# Designing a minibinder against TFB5

The target is general transcription and DNA repair factor IIH subunit TFB5, from Sordariomycetes.

Target sequence: MPKARRGVLIECDPSIKSIIMNIDSENNEYILHDLDDTHLVIQENKIQDLKRKLDDRLKETVQEIERDSDSDRDVKDGKGR

Starting minibinder: MEEEVVLVIVAKADNEEEEKKAIKEAIKKIKEEAGDDDLEGRLYKVVIVDSKGNEYELINRIIKLT

Folding the sequences together gives this model.
Amino acid sequence: MPKARRGVLIECDPSIKSIIMNIDSENNEYILHDLDDTHLVIQENKIQDLKRKLDDRLKETVQEIERDSDSDRDVKDGKGR
Amino acid sequence: MEEEVVLVIVAKADNEEEEKKAIKEAIKKIKEEAGDDDLEGRLYKVVIVDSKGNEYELINRIIKLT
């Protein structure tokens, strides 16, 4: 009896999907199906790990612009002022 | 408190391409019946049945990432 291949449907912006695909590209361990620009099916037992890696990738990007997405006065950018 | 299953869609598929097509059609049906706002955090099942009669849950929830 094959195990159920449970997935979680992820609906997200294309930019987030691109990041997920980049994370998945090494071993193809996360994505079960690439459906369209805004939808992916991620293996259920990998979704927590994927969310963690995605969050780390987003924090790196946001750290460069997070606190000054509408302002450049935050210390985050540091050198700009 | 677990959310209630809103819709169960059963589809036949024997390969990855058919599974993708079935999931896309299921998403479309879910949005048509439940609306986009009802997707968040609700349990929707897409069950695949292959030609051998094996059943597996391909999707058991939808998560929006922003």

All structures here are models, and every effect on binding is computed from them rather than measured.

## The binder's third strand

The first design made the swap N60I in strand 3, where the asparagine hydrogen-bonded to the target's G7 backbone and to its E44. The predicted effect on binding was favorable, and I60 was kept. It lay against G7, while binder E57 gained backbone bonds to target K3 and R5. Isoleucine favors strands, which may have helped this pairing extend despite a few lost contacts.

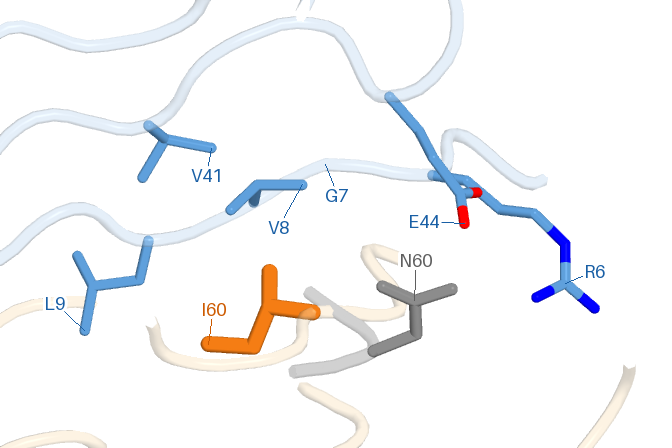
N60I near target G7 and E44, with the old side chain gray, the new one orange and target residues blue. Only one of the repeated predictions is pictured each time, with dashes for its possible hydrogen bonds; a bond that most other predictions lack is treated as absent in the text.

L65I changed a leucine that touched target I10 and shared a backbone bond with E11. The modelled hold stayed about as it was, and L65 remained. Isoleucine also reached target I16 and L54, but extra contacts alone brought no clear gain.

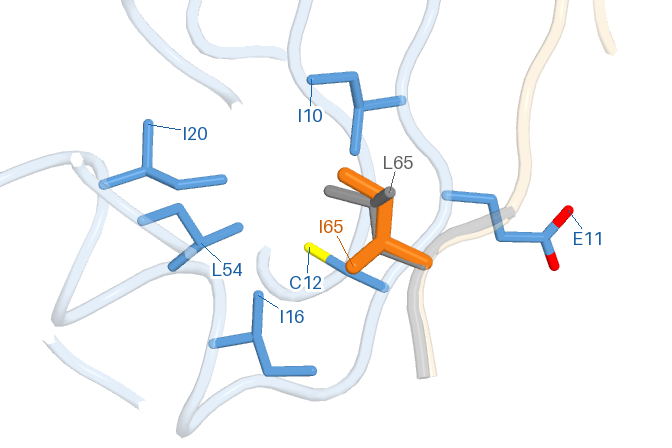
L65I beside target I10, I16 and L54.

Next came I23A, I59D and I60L together. I23, in helix 1, touched target H33 and L35; I59 paired with the target's R5 and G7 backbone and touched R6; I60 met G7. This was predicted to be a worse binder and was dropped. It could not be placed reliably on the target, so the structure singled out no swap.

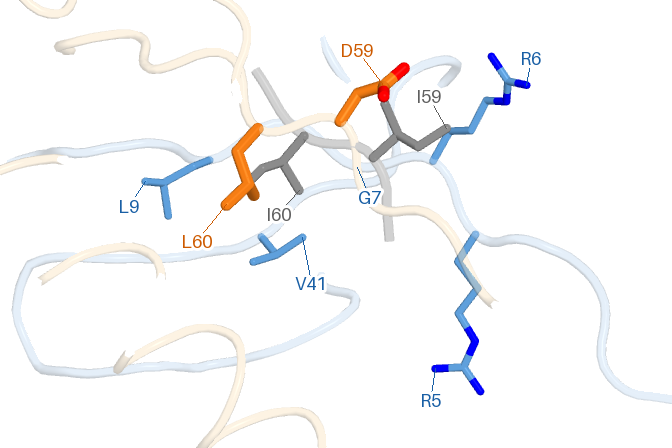
I59D and I60L with target R5, R6 and G7.

I62S replaced a side chain resting on target L9. Predicted affinity was lower than for the best design so far, so I62 stayed. Serine only grazed L9, probably being too small and polar to cover it.

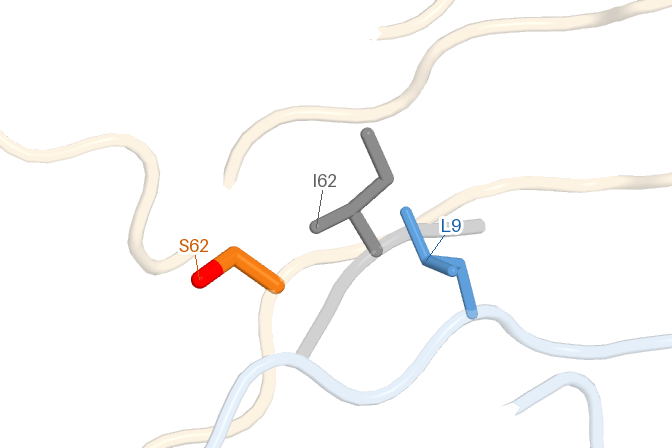
I62S next to target L9.

## Helix 1 and the nearby strands

K24L altered a helix lysine that leaned on target L35. The computed effect was favorable, and L24 joined I60 in the best design so far. Leucine touched target L35, D36 and H39, and binder Y56 gained contacts with target R5 and H33. A branched, nonpolar side chain probably covered this patch better than a flexible, charged one.

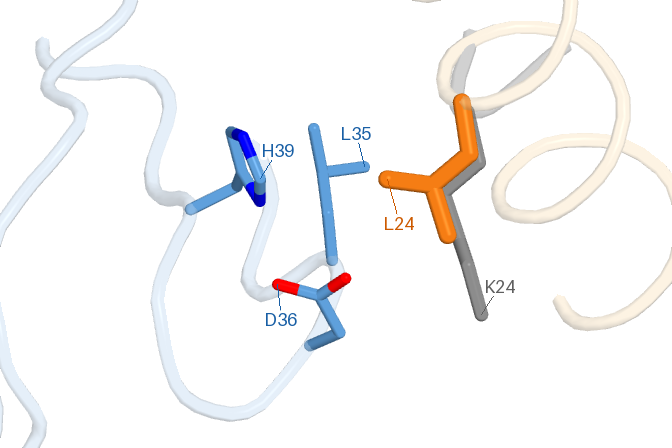
K24L facing target L35, D36 and H39.

One design combined E19D, L43E and E57M. E19 and L43 only brushed target H33 and R6, respectively, while E57 touched P2 and A4 and paired with the K3 and R5 backbone. The predicted hold was far looser, and all three were discarded. Binder E43 gained a salt bridge to R6, but D19 had no lasting contact, M57 kept only the R5 bond, and binder Y56 left K3 and H33. Those losses may have outweighed the new bridge.

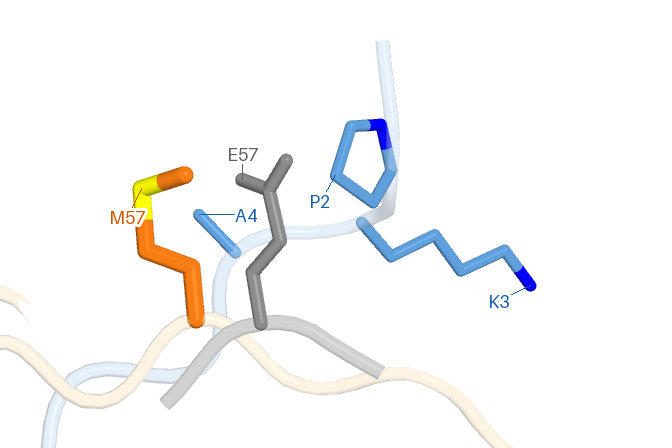
E57M alongside target P2, K3 and A4.

V47I changed a strand 2 residue with no persistent target contact. The models made it a worse binder, and it was set aside. Isoleucine also stayed clear of the target, yet binder Y56 lost target R5 and H33, suggesting an indirect effect.

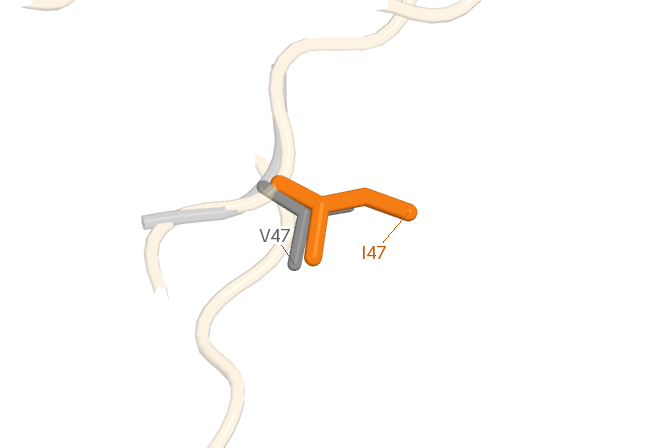
V47I, with no target residue close enough to draw.

I23Q replaced the helix isoleucine lying against target H33 and L35. Predicted affinity fell sharply, so I23 stayed. Glutamine hardly reached L35 and no longer met H33; its polar amide was probably a poor substitute for a hydrophobic surface.

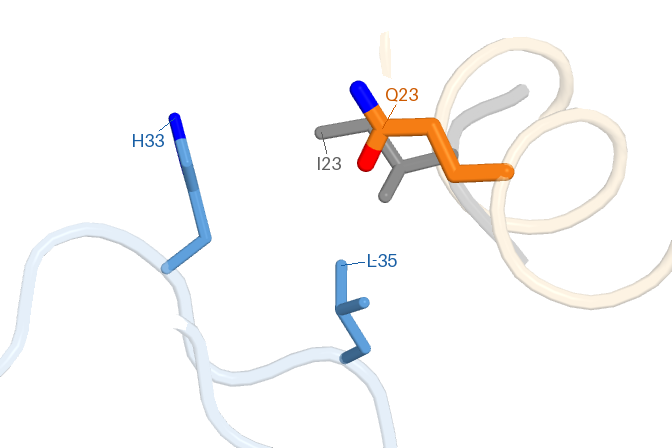
I23Q opposite target H33 and L35.

K20L, E55T and I62V were tried together. K20 touched target L35, E55 made a backbone bond to K3, and I62 covered L9. The computed effect was strongly unfavorable, and none was kept. Those contacts survived and L20 added H33, but binder L24 lost target H39 and binder I60 lost G7. No single swap could be blamed.

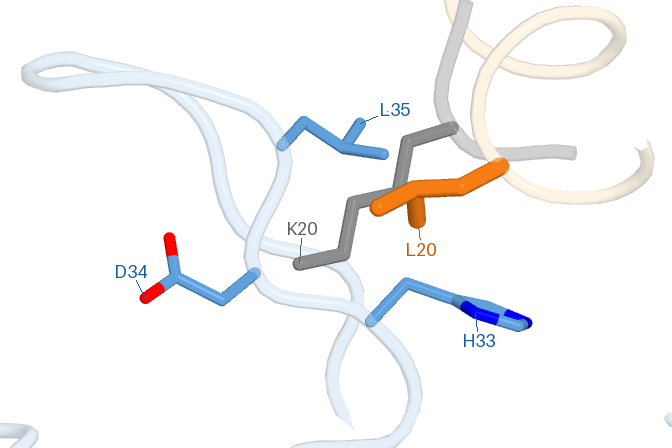
K20L near target H33, D34 and L35.

## Along the strand and helix

R61L changed an arginine that paired with the target's G7 and L9 backbone and formed a salt bridge with E44. The modelled hold was much looser, so R61 stayed. Leucine preserved the backbone bonds but could not make the bridge, the likely cause. Binder Y56 also lost target R5 and H33.

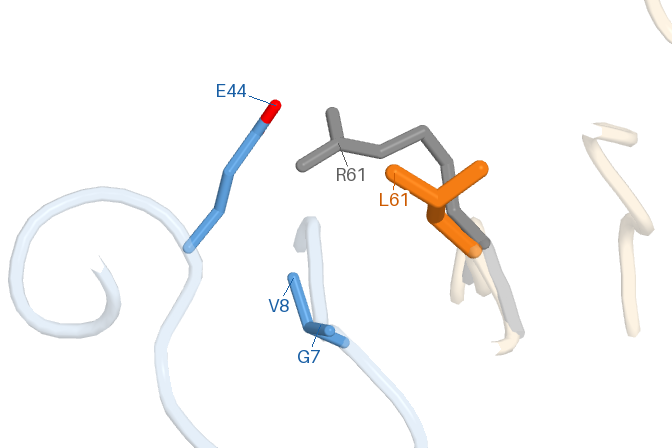
R61L with target G7, V8 and E44.

The next design combined M1S, V47I and L65I. Neither M1 nor V47 had stable target contacts, while L65 met target I10 and the E11 backbone. It was predicted to be a far better binder, and all three were carried forward. I65 added target L54 and binder R61 touched V8, while S1 and I47 stayed off the target. These small changes did not explain so large a gain. V47I had fared worse alone, L65I had been neutral in an earlier background, and M1S was never isolated, so the credit belonged to the combination.

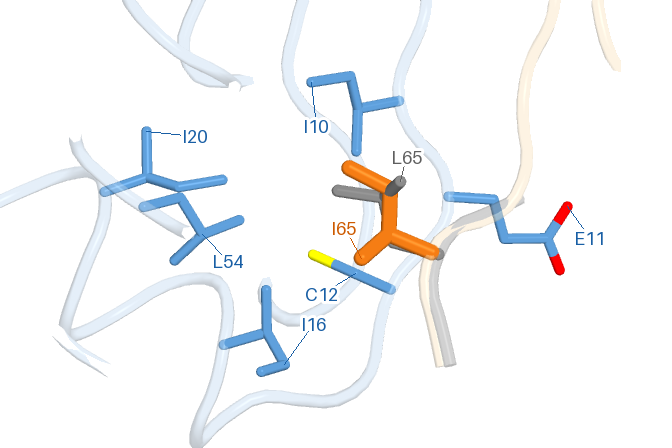
L65I among target I10, I16 and L54.

K20R altered a lysine that touched target L35 and hydrogen-bonded to the D34 backbone. Predicted affinity was similar to that of the best design so far, which kept K20. Arginine bonded to the L35 backbone instead, so either long, positive side chain seemed to serve.

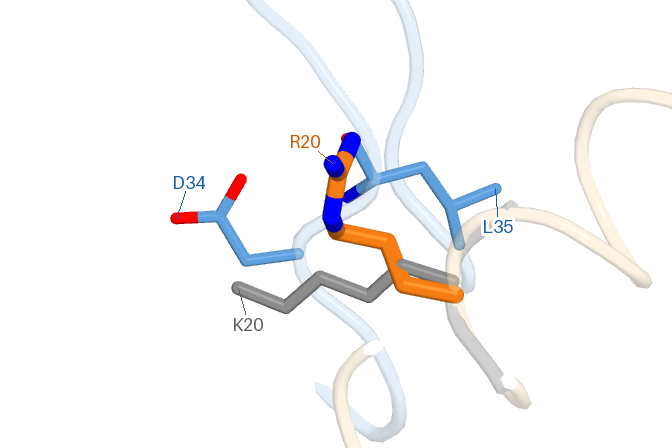
K20R beside target D34 and L35.

K31Y replaced the helix lysine that formed a salt bridge with target E11. The predicted effect was strongly unfavorable, and K31 stayed. Tyrosine still hydrogen-bonded to E11, but a neutral hydroxyl apparently could not stand in for a positive charge.

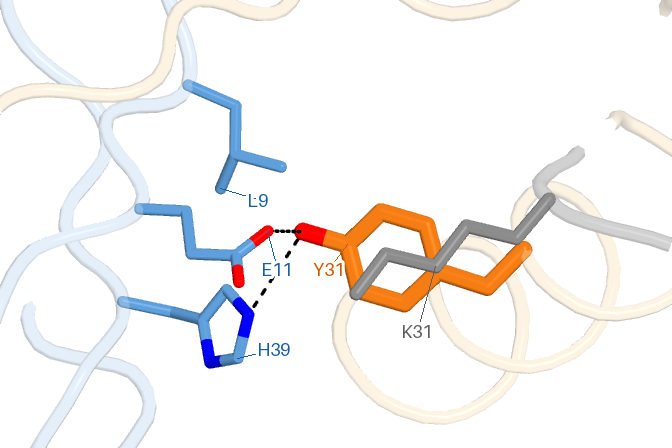
K31Y near target L9, E11 and H39.

## Strand 3 and the target's N-terminal stretch

K29E, Y56E and I60L came together. K29 had no regular target partner, Y56 touched target K3, R5 and H33 and hydrogen-bonded to H33, and I60 met G7. The computed hold was looser, and the design was dropped. E29 remained off the target and L60 still met G7, while E56 traded the ring's contacts for a salt bridge with R5, possibly a poor exchange.

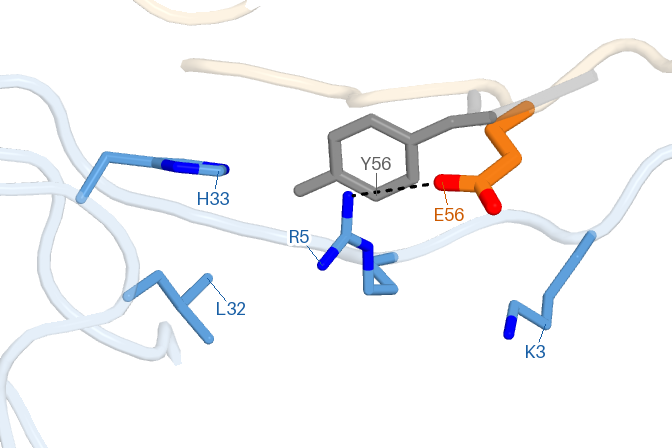
Y56E among target K3, R5 and H33.

E55R reversed the charge of a residue bonded to target K3 through the backbone. No real change in binding was predicted, and E55 remained. Arginine kept that bond, suggesting that the side chain mattered little here.

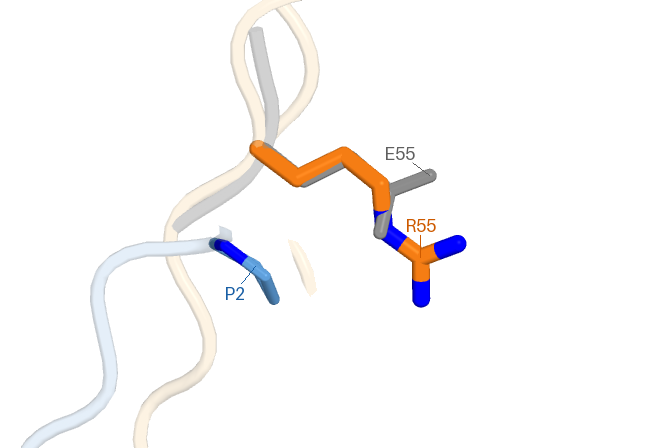
E55R near target P2.

Y56E was then tried alone, removing the ring that met target K3, R5 and H33. Predicted affinity was lower, so Y56 stayed. Glutamate merely skimmed K3, with no salt bridge this time. Both designs carrying this swap suggested that the broad aromatic ring suited the site better than a negative charge.

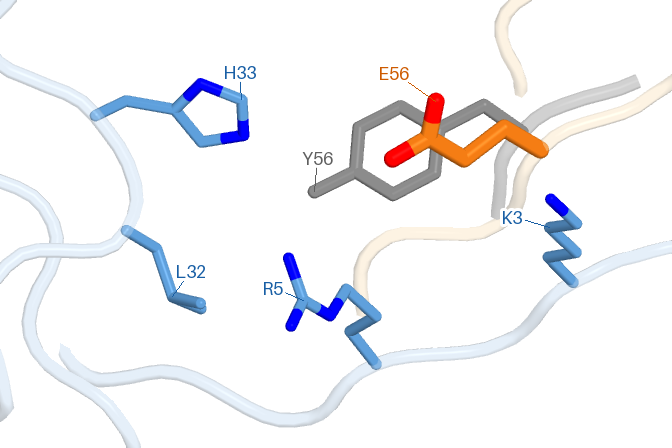
Y56E on its own, with target K3, R5 and H33.

I59M changed the residue that paired with the target's R5 and G7 backbone and touched R6. The modelled effect was neutral, and I59 was retained. Methionine kept all those contacts, which may explain the tolerance. However, binder R61 lost target V8 and its E44 bridge and sat near the like-charged R6, so the bridge was not indispensable in every setting.

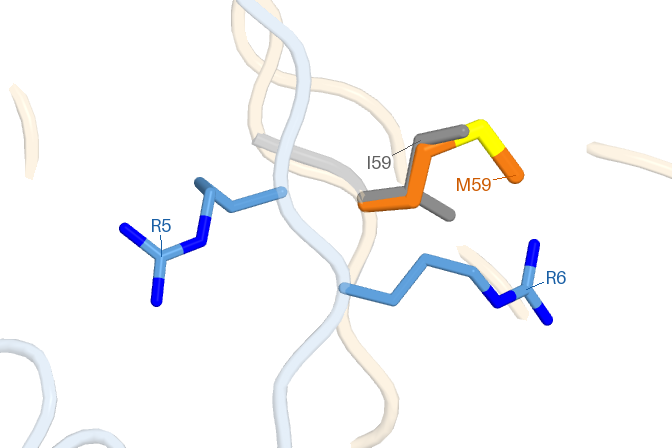
I59M beside target R5 and R6.

I62F put an aromatic ring in place of the isoleucine on target L9. The predicted hold was far looser, and I62 stayed. Phenylalanine still touched L9, but binder Y56 lost target R5 and H33, perhaps because the added bulk shifted the binder. With serine also faring worse, the site seemed to need a close fit in size and shape.

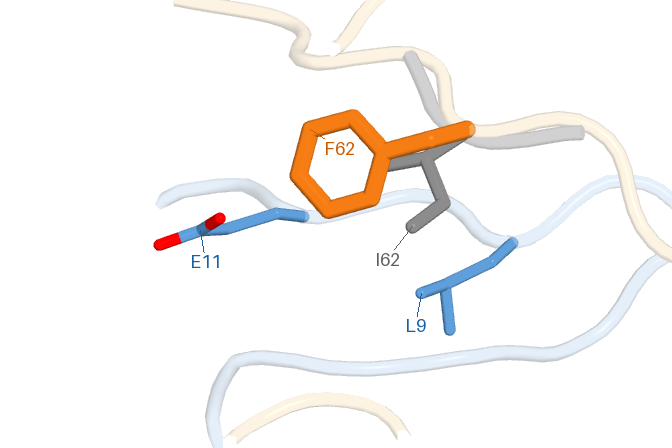
I62F next to target L9 and E11.

L24K, I59L and R61I were combined. L24 covered target L35, D36 and H39; I59 engaged R5, R6 and G7; R61 bonded to G7, L9 and E44 and touched V8. The models gave a far worse binder, and the swaps were discarded. K24 met only L35, L59 lost the R5 bond, and I61 lost both its backbone bonds and the salt bridge. This fit the earlier preferences for L24 and R61, though each swap's share was unknown.

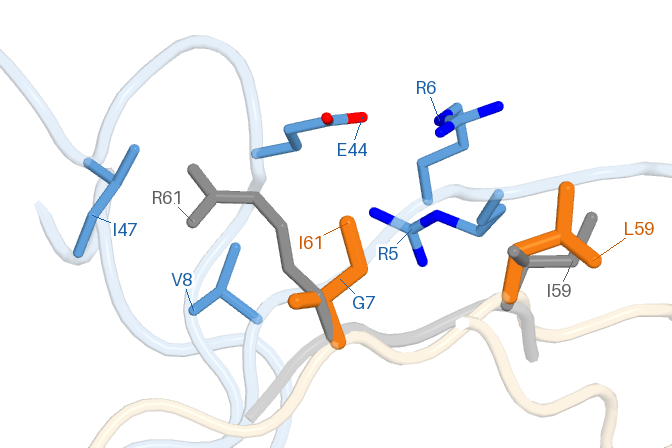
R61I and I59L with target R5, R6, G7, V8 and E44.

## What TFB5 asks of a binder

The best design overall carried M1S, K24L, V47I, N60I and L65I. It was predicted to bind far better than the starting design, with a confidently modelled interface.

Final sequence: SEEEVVLVIVAKADNEEEEKKAILEAIKKIKEEAGDDDLEGRLYKVIIVDSKGNEYELIIRIIKIT

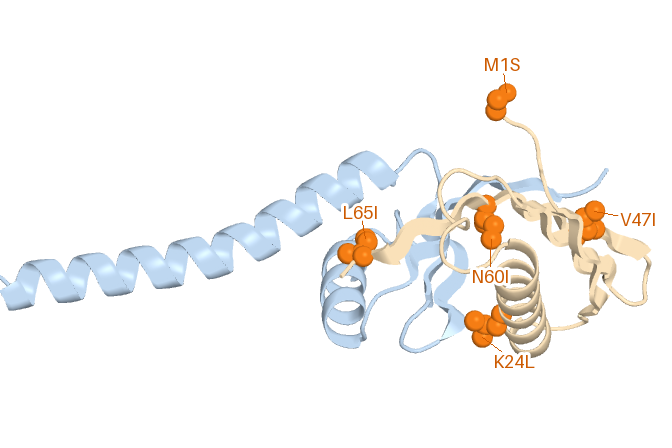
The whole final complex, with the target pale blue, the binder pale orange and side chains that differ from the start as orange spheres.

The predictions favored a binder strand, residues 55 to 65, pairing backbone to backbone with target K3 through E11. Along it, they favored tyrosine at 56 against target R5 and H33, and isoleucines at 60 and 62 over G7 and L9. Leucine or isoleucine at 65 covered target I10. On the binder's helix, nonpolar I23 and L24 suited the patch around target L35, and positive charges at binder positions 31 and 61 complemented target E11 and E44.

The models tolerated arginine at binder positions 20 and 55 and methionine at 59. They argued against a polar residue at 23, an acid at 56, a much smaller or bulkier side chain at 62, and removing the charge at 31 or 61.